The surface this antibody covered in the models had two parts: one face of a helix and, beside it, the edge and face of a small sheet. It belongs to a TonB C-terminal domain-containing protein from Phyllobacteriaceae. All structures and binding outcomes here came from computation, and none was measured.

Target sequence: MKRLLLGLAFLTAAMLPAHAAETDAEFAQRLHQHLMTVRADERVIAVARDASPSNVTVEFRLDPEGKVGKPKIVHSILSQDAQKAILAALGDLPPILLNGYVAEATYQLPLRLEYTEPVPPAAPAQ

Starting antibody Fv, numbered sequentially along each chain: VH: QVQLVQSGAEMKKPGASVKVSCKASGYTFAYYWMHWVRQAPGQGLEWMGWIFPADGITNYAQKFQDWVTMTRDTSINTAYMELRLRSDDTAVYYCARAGGIRTNSAFDDWGQGTLVTVSS VL: DIQMTQSPSFLSASVGDRVTITCRASQGISDDLAWYQQKPGKAPKLLIYAADKLQRGVPSRFGGSGSGTEFTLTISSLQPEDFATYYCQQYKSEPITFGPGTKVEIK

Here is the predicted structure of the unmutated complex.
């Protein structure tokens, strides 16, 4: 009777598919973290300093290398110049590592613009 | 398997507040948009706003801007909608999940609804 | 705001009939349209997204079509369990808006 061998094969098979493929939800988390790095861009910091607090929702696609392609803002109260600055910063983000994930969707992500100083602005905190 | 389970029915007076909970399971709660929609008895569907649970960012329909607060607790996968009630706010209140950061923004899973009755 | 209308408001049909429900948007919404089924006392259920894409687990007798401002939901062979109210919804822009609904009764 080879139940131990079958059990070992089952564990190996179960681990292999789970470790080999990134789910949509796991990719969403990495993409969110990747896009949030845009808040370190000096152009975005300048917008946050002038228009804190504010939220924008950005829409974009990824090219086959993982580069953000032609982002747009789907709604915002920000000035046109502020929006251009945010879009330029998004376009300059480095590619996200796809790791074999097929990223052929159009994505949307809300982006909170906050500016923090030693004496905080009157922006809401989250 | 995705599930959204809401808190039970409430009976309130005008001027009181209600806080409806929506507990999510079967998916990564933080990275899917959560919407709130209400339906007055015998009426259609009315969108109230959304929350993005990862950051707690909200956007409310203008009609509700001064009346509703949407929050979440990601440690227990639960969204909340709190509404300061007026006499015409009797409705069933639904939470509904939209697509994650993917843009097929249709509401693909709904809570069972919470009846809130406002009577003097 | 984008206003959504539906026609008819009410229809009565027999099991096996082909049913068509129309939805119109006051502005172009591309294909950012969904259809929902709601039975009495139940939450809405997504049938169609992106105007013509069938949600998983929805029977193939349901189909959607259209783009821009005019959209249709078709039930190719009406079944007894299809007795419900049907809502269209645009998600092109906020505020998100729904059609007023079409109530389908079985004759």
């Amino acid at each position: 009777m080879k139940r131990l061998l079958l059990g070992l094969a089952f564990l190996t098979a179960a681990m292999l598919p789970a470790h080999a493929a990134e789910t949509d939800a796991e990719f969403a988390q990495r993409l969110h973290q990747h896009l949030m790095t845009v808040r370190a861009d000096e152009r975005v910091i300048a917008v946050a300093r002038d228009a804190s607090p504010s939220n924008v929702t950005v829409e974009f696609r990824l090219d086959p290398e993982g580069k953000v392609g032609k982002p747009k803002i789907v709604h915002s109260i920000l000035s046109q110049d502020a929006q251009k600055a945010i879009l330029a910063a998004l376009g300059d983000l480095p590619p996200i590592l796809l790791n074999g994930y097929v990223a052929e969707a159009t994505y949307q992500l809300p982006l909170r613009l906050e500016y923090t100083e030693p004496v905080p602005p009157a922006a809401p905190a989250q | 398997q995705v599930q959204l389970v809401q808190s039970g029915a409430e009976m309130k007076k005008p001027g009181a507040s209600v806080k409806v909970s929506c507990k999510a399971s079967g998916y990564t709660f933080a990275y899917y948009w959560m919407h709130w929609v209400r339906q007055a008895p015998g009426q259609g569907l009315e969108w109230m706003g959304w929350i993005f649970p990862a950051d707690g960012i909200t956007n409310y329909a203008q009609k509700f801007q001064d009346w509703v607060t949407m929050t979440r607790d990601t440690s227990i996968n639960t969204a909340y909608m709190e509404l300061r009630l007026r006499s015409d706010d009797t409705a069933v209140y639904y939470c509904a999940r939209a697509g994650g950061i993917r843009t097929n923004s249709a509401f693909d899973d709904w809570g069972q609804g919470t009846l809130v009755t406002v009577s003097s | 705001d984008i206003q959504m209308t539906q026609s008819p408001s009410f229809l009565s049909a027999s099991v096996g009939d082909r049913v068509t429900i129309t939805c119109r948007a006051s502005q172009g919404i591309s294909d950012d349209l969904a259809w929902y089924q709601q039975k009495p006392g139940k939450a809405p259920k997504l049938l169609i997204y992106a105007a013509d894409k069938l949600q998983r687990g929805v029977p193939s007798r349901f189909g959607g079509s259209g783009s821009g401002t005019e959209f249709t939901l078709t039930i190719s062979s009406l079944q007894p369990e299809d007795f419900a109210t049907y809502y269209c919804q645009q998600y092109k822009s906020e505020p998100i808006t729904f059609g007023p609904g079409t109530k389908v009764e079985i004759k």

At the start, heavy-chain CDR-H1 reached the target's helix around Ala25 to His32, CDR-H2 lay mainly over the strand around Pro110, and CDR-H3 touched both elements. Each trial was built on the best design so far, the incumbent, and compared with it.

Upon heavy-chain F52M, the first trial, the complex was predicted to form far less readily. Phe52, in CDR-H2, had rested against the target's Leu109 and Pro110, whereas the variant could not be placed reliably. Methionine is also hydrophobic, so the flat, rigid ring may have been what suited this patch.

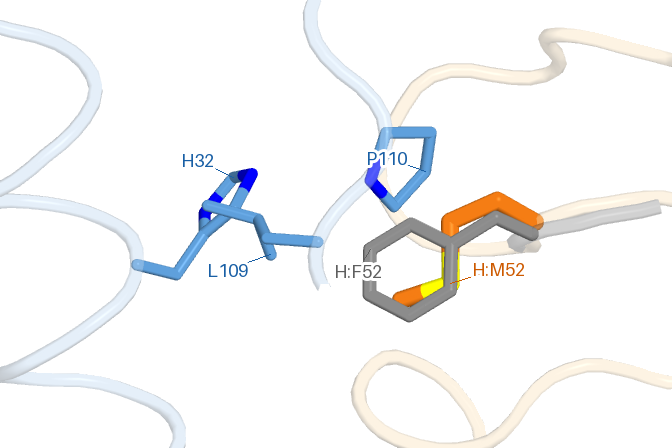
Heavy-chain F52M, laid onto the earlier pose near target His32, Leu109 and Pro110, with the old side chain gray, the new one orange and target residues blue. These views use one predicted model apiece and draw its polar contacts as dashes; the discussion ignores those that don't recur across predictions.

Predicted binding by the heavy-chain T28I and D55G variant trailed far behind the incumbent's. Thr28 had touched the target's Ala25, and Asp55 had hydrogen-bonded to its His32. Glycine cannot make that side-chain bond, but with two edits and no dependable pose, neither could be blamed alone.

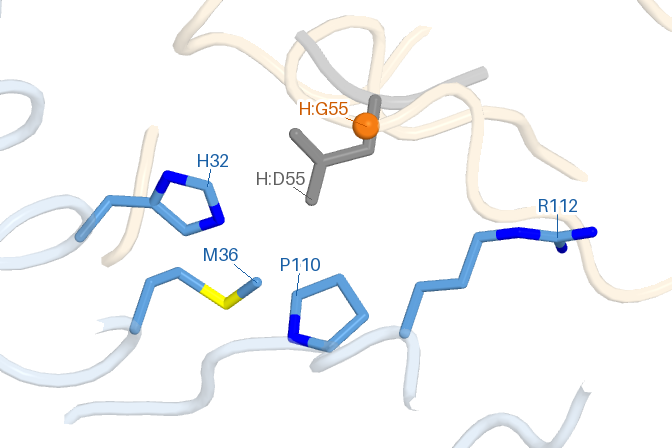
Heavy-chain D55G with target His32, Met36, Pro110 and Arg112.

With heavy-chain T103R, computed binding went down sharply. Thr103, in CDR-H3, had nestled among the target's Glu59, Thr106, Tyr107 and Gln108. Arginine might have been expected to pair with the glutamate, yet no convincing complex emerged, perhaps because the long side chain lacked room.

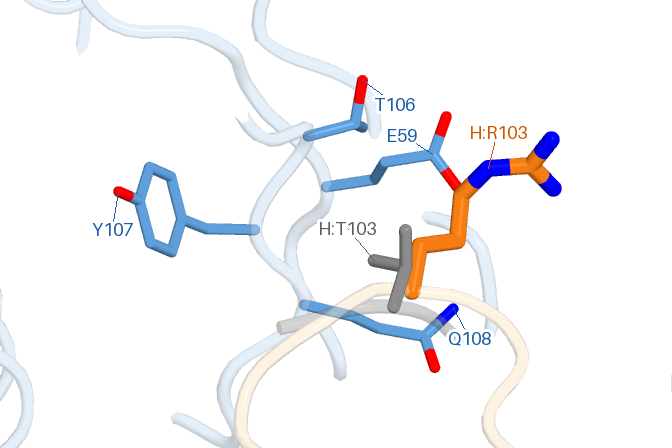
Heavy-chain T103R with target Glu59, Thr106, Tyr107 and Gln108.

Swapping in heavy-chain T58G left the antibody a weaker predicted binder. Thr58 had only grazed the target's Asn55, so lost contact hardly explained the result or the variant's uncertain placement. Glycine may have loosened CDR-H2. The starting design remained the incumbent.

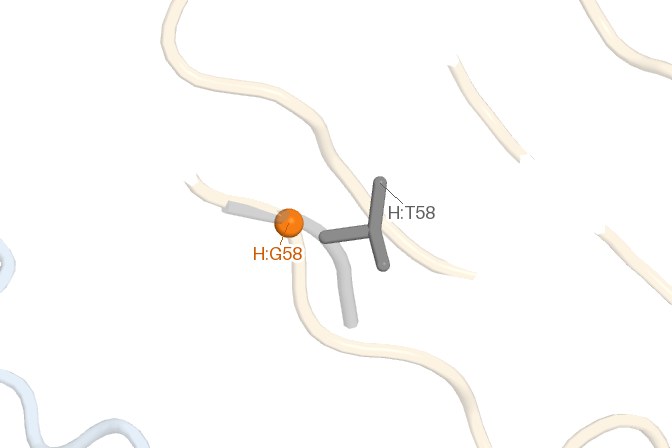
Heavy-chain T58G, with no target residue near enough to be drawn.

For heavy-chain W33Y with W50S, the modelled binding outlook was positive. Trp33, in CDR-H1, had lain against the target's Gln108, Leu109 and Pro110, while Tyr33 hydrogen-bonded to the backbone of Gln108. A strand edge offers exposed backbone groups that a tyrosine hydroxyl can satisfy. Ser50, meanwhile, made no lasting contact where Trp50 had covered Pro110. Both edits were carried forward.

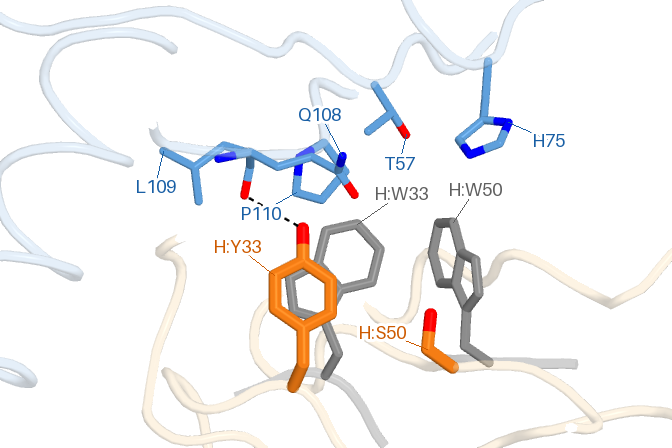
Heavy-chain W33Y and W50S with target Thr57, His75, Gln108, Leu109 and Pro110.

Upon heavy-chain S50W, the complex was predicted to form far more readily. The restored tryptophan again covered the target's Pro110, a proline ring being a good partner for an aromatic face. Heavy-chain Tyr33 now also met Pro110, Ile57 reached the target's Leu111, and Arg102 regained its salt bridge to the target's Asp24. This new incumbent differed from the start only by W33Y, so the tyrosine had been the useful half of the previous pair.

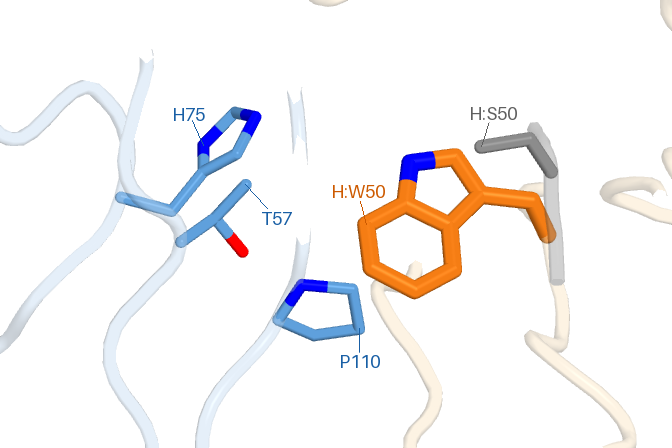
Heavy-chain S50W with target Thr57, His75 and Pro110.

Binding by the heavy-chain N59D variant fell short of the incumbent's in the prediction. Both Asn59 and Asp59 touched and hydrogen-bonded to the target's His75, so local contacts did not explain the drop. Farther away, the salt bridge from heavy-chain Arg102 to the target's Asp24 disappeared, though that need not have been the cause.

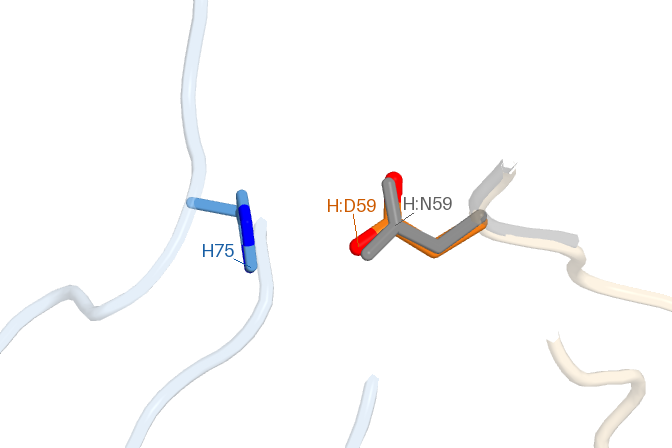
Heavy-chain N59D with target His75.

What heavy-chain T28V with Y31T did to predicted binding was to lower it greatly. Both positions faced the target's helix, Thr28 at Ala25 and Tyr31 across Ala28, Gln29 and His32. The variant had no trustworthy pose. Losing the broad ring seemed the likelier cause, although the pairing left that open.

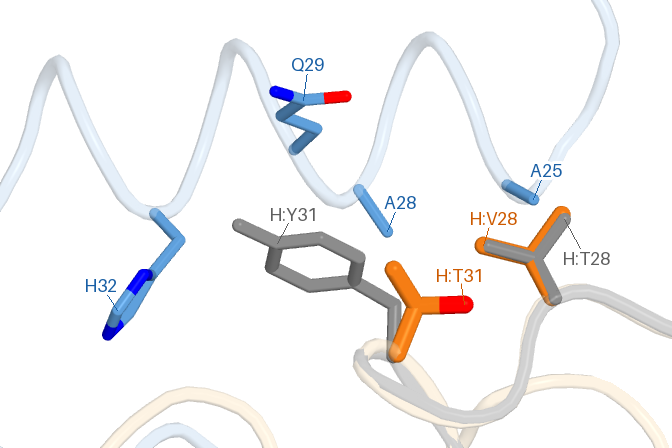
Heavy-chain Y31T and T28V, laid onto the earlier pose near target Ala25, Ala28, Gln29 and His32.

Introducing heavy-chain Y33W and D55N made for a weaker binder in the model. Trp33 touched the target's Gln108 and Pro110 but lacked tyrosine's bond to the strand backbone. Asn55 kept a backbone hydrogen bond with the target's Arg112, while trading Asp55's bond to His32 for one to the Pro110 backbone. Heavy-chain Phe52 also lost touch with the target's His32, heavy-chain Thr103 with Glu59, and light-chain Glu94 with His75. The drop agreed with the earlier preference for Tyr33, leaving the effect of D55N unresolved.

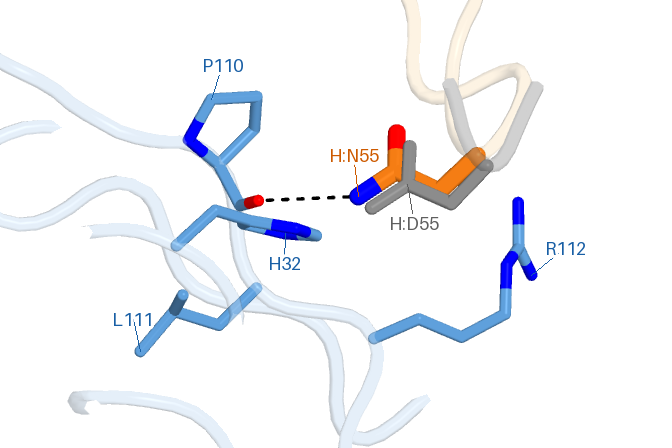
Heavy-chain D55N with target His32, Pro110, Leu111 and Arg112.

Heavy-chain Y31S had a strongly negative predicted binding outlook. Here the tyrosine changed alone, and without its cover over the target's Ala28, Gln29 and His32, the model found no reliable arrangement. Serine retains a hydroxyl but is presumably too short to span a turn of helix.

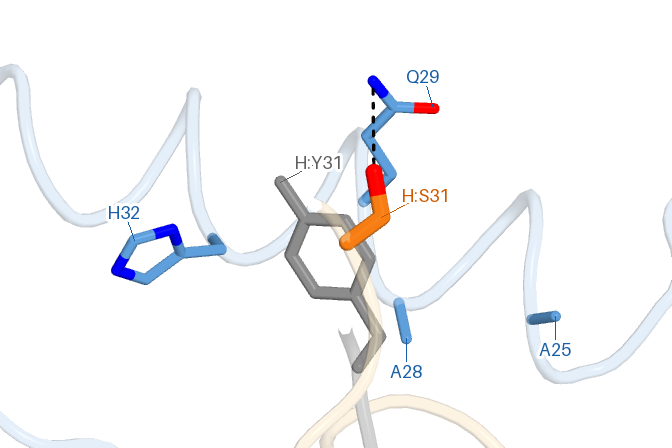
Heavy-chain Y31S with target Ala25, Ala28, Gln29 and His32.

Upon heavy-chain Y31S with I57L, the modelled complex formed far less readily. Ile57 had packed against the target's Asn55, Pro110, Leu111 and Arg112, but the pose was too uncertain to show what leucine did. Because Y31S alone had caused a large loss, the trial said little about position 57.

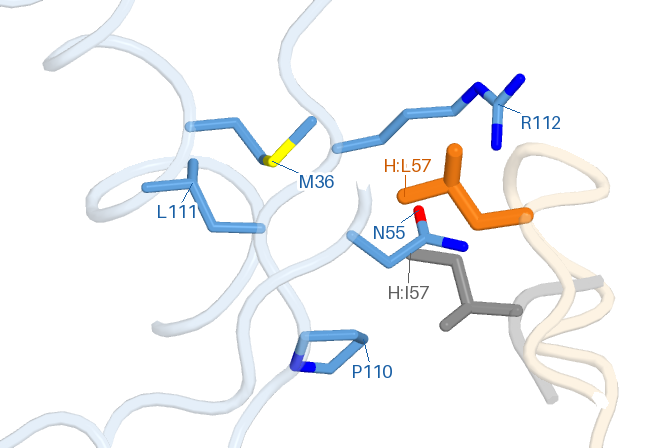
Heavy-chain I57L with target Met36, Asn55, Pro110, Leu111 and Arg112.

Computed binding by the heavy-chain R102K variant resembled the incumbent's. Lysine preserved this CDR-H3 position's salt bridge to the target's Asp24 and its contacts with Ala105 and Tyr107. It lacked arginine's hydrogen bond to the target's Tyr101, which apparently mattered little. The incumbent kept its arginine.

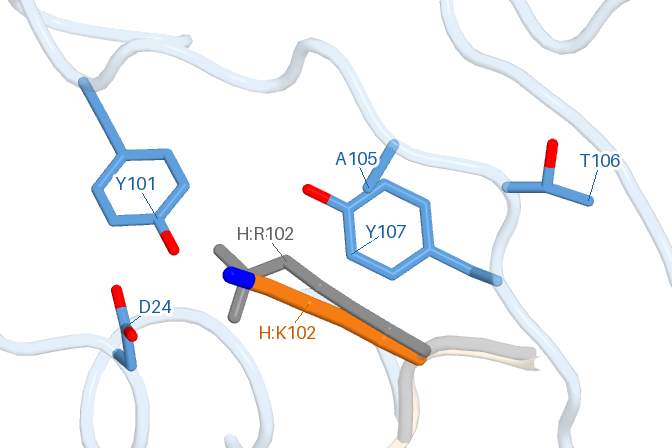
Heavy-chain R102K with target Asp24, Tyr101, Ala105, Thr106 and Tyr107.

With heavy-chain R102L, predicted binding went up. The salt bridge to the target's Asp24 and the bond to its Tyr101 vanished. Instead, Leu102 settled against the target's Ala28, Leu31 and Tyr107, and paired backbone to backbone with Gln108, much as heavy-chain Ile101 had at the start. Ile101 moved off Tyr107 toward Asp24 and Ala25. Heavy-chain Tyr33 gained packing against Gln108, while Phe52 lost contact with His32 and Asp55 lost its backbone bond with Arg112. Burying leucine between helix and strand plausibly outweighed these losses, since exposed salt bridges compete with water. This variant became the incumbent.

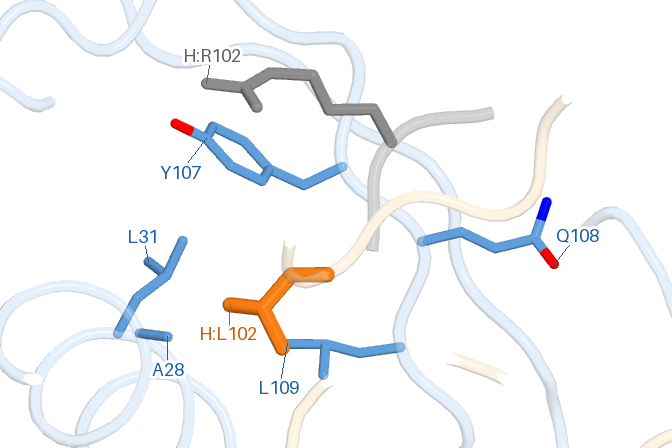
Heavy-chain R102L with target Ala28, Leu31, Tyr107, Gln108 and Leu109, the earlier antibody laid onto the new pose.

Swapping in heavy-chain Y31N and Y33H gave a much weaker predicted binder, with no secure placement. The pair removed both the ring lying along the target's helix and the hydroxyl bonded to its Gln108 backbone. The shorter replacements probably reached neither site well, but their effects could not be separated.

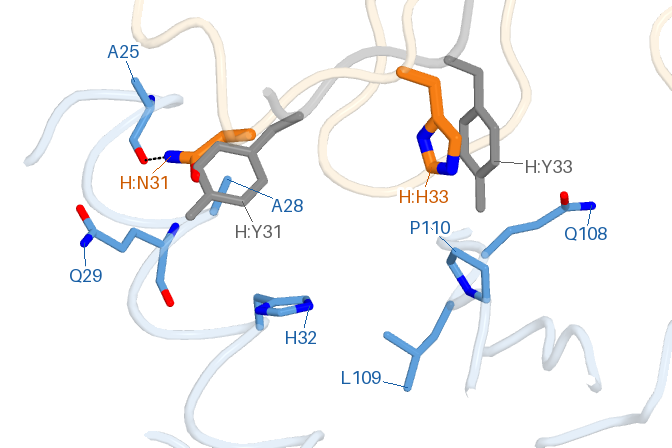
Heavy-chain Y31N and Y33H with target Ala25, Ala28, Gln29, His32, Gln108, Leu109 and Pro110.

For heavy-chain Y33D with light-chain K92R, the computed binding outlook was strongly negative. Asp33 kept none of tyrosine's contacts with the target's Gln108 and Pro110. Light-chain Lys92, in CDR-L3, had sat near the like-charged target Lys72, and Arg92 made no steady contact. The pose shifted, separating heavy-chain Asn59 from the target's His75 and Leu102 from its Leu31. A short, charged aspartate seemed poorly suited to replace the ring, though neither edit was tested alone.

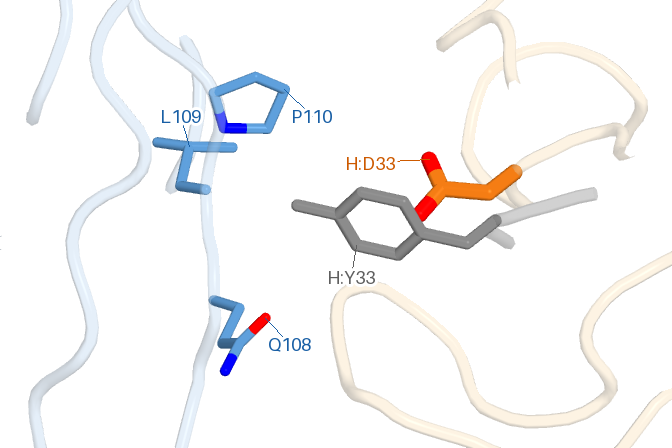
Heavy-chain Y33D with target Gln108, Leu109 and Pro110.

The best design overall carried heavy-chain W33Y and R102L. It was predicted to bind far better than the start, with a confidently modelled interface.

Final sequence: VH: QVQLVQSGAEMKKPGASVKVSCKASGYTFAYYYMHWVRQAPGQGLEWMGWIFPADGITNYAQKFQDWVTMTRDTSINTAYMELRLRSDDTAVYYCARAGGILTNSAFDDWGQGTLVTVSS VL: DIQMTQSPSFLSASVGDRVTITCRASQGISDDLAWYQQKPGKAPKLLIYAADKLQRGVPSRFGGSGSGTEFTLTISSLQPEDFATYYCQQYKSEPITFGPGTKVEIK

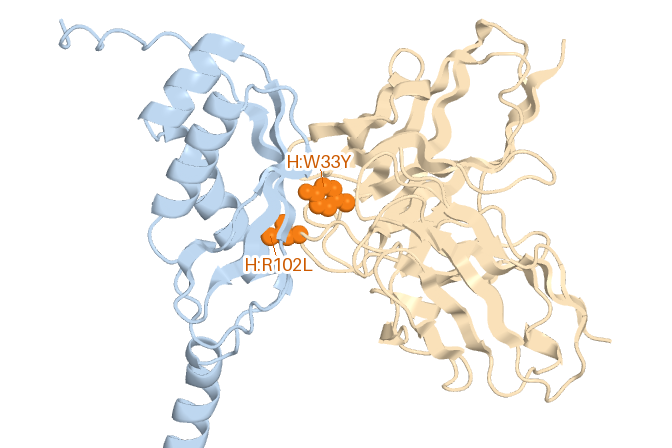
The whole final complex, with the target pale blue, the antibody pale orange and side chains that differ from the start as orange spheres.

For this target, the predictions favored a heavy chain that gripped helix and strand together. They favored Tyr31 across the target's helix, Tyr33 bonded to the target's Gln108 backbone, and aromatic Trp50 and Phe52 against its Pro110. At heavy-chain position 102, hydrophobic leucine against the target's Ala28, Leu31 and Tyr107 was preferred to a positive charge aimed at Asp24. Heavy-chain Asp55 and neutral Asn59 supplied hydrogen bonds to the target's His32 and His75, and Asn104 one to Gln108, while Ile57 and Ile101 added packing; of these, only Asn59 was tested alone. The predictions argued against giving up the heavy-chain rings at 31, 33, 50 and 52, and against glycine at 58, aspartate at 59 or bulky arginine at 103.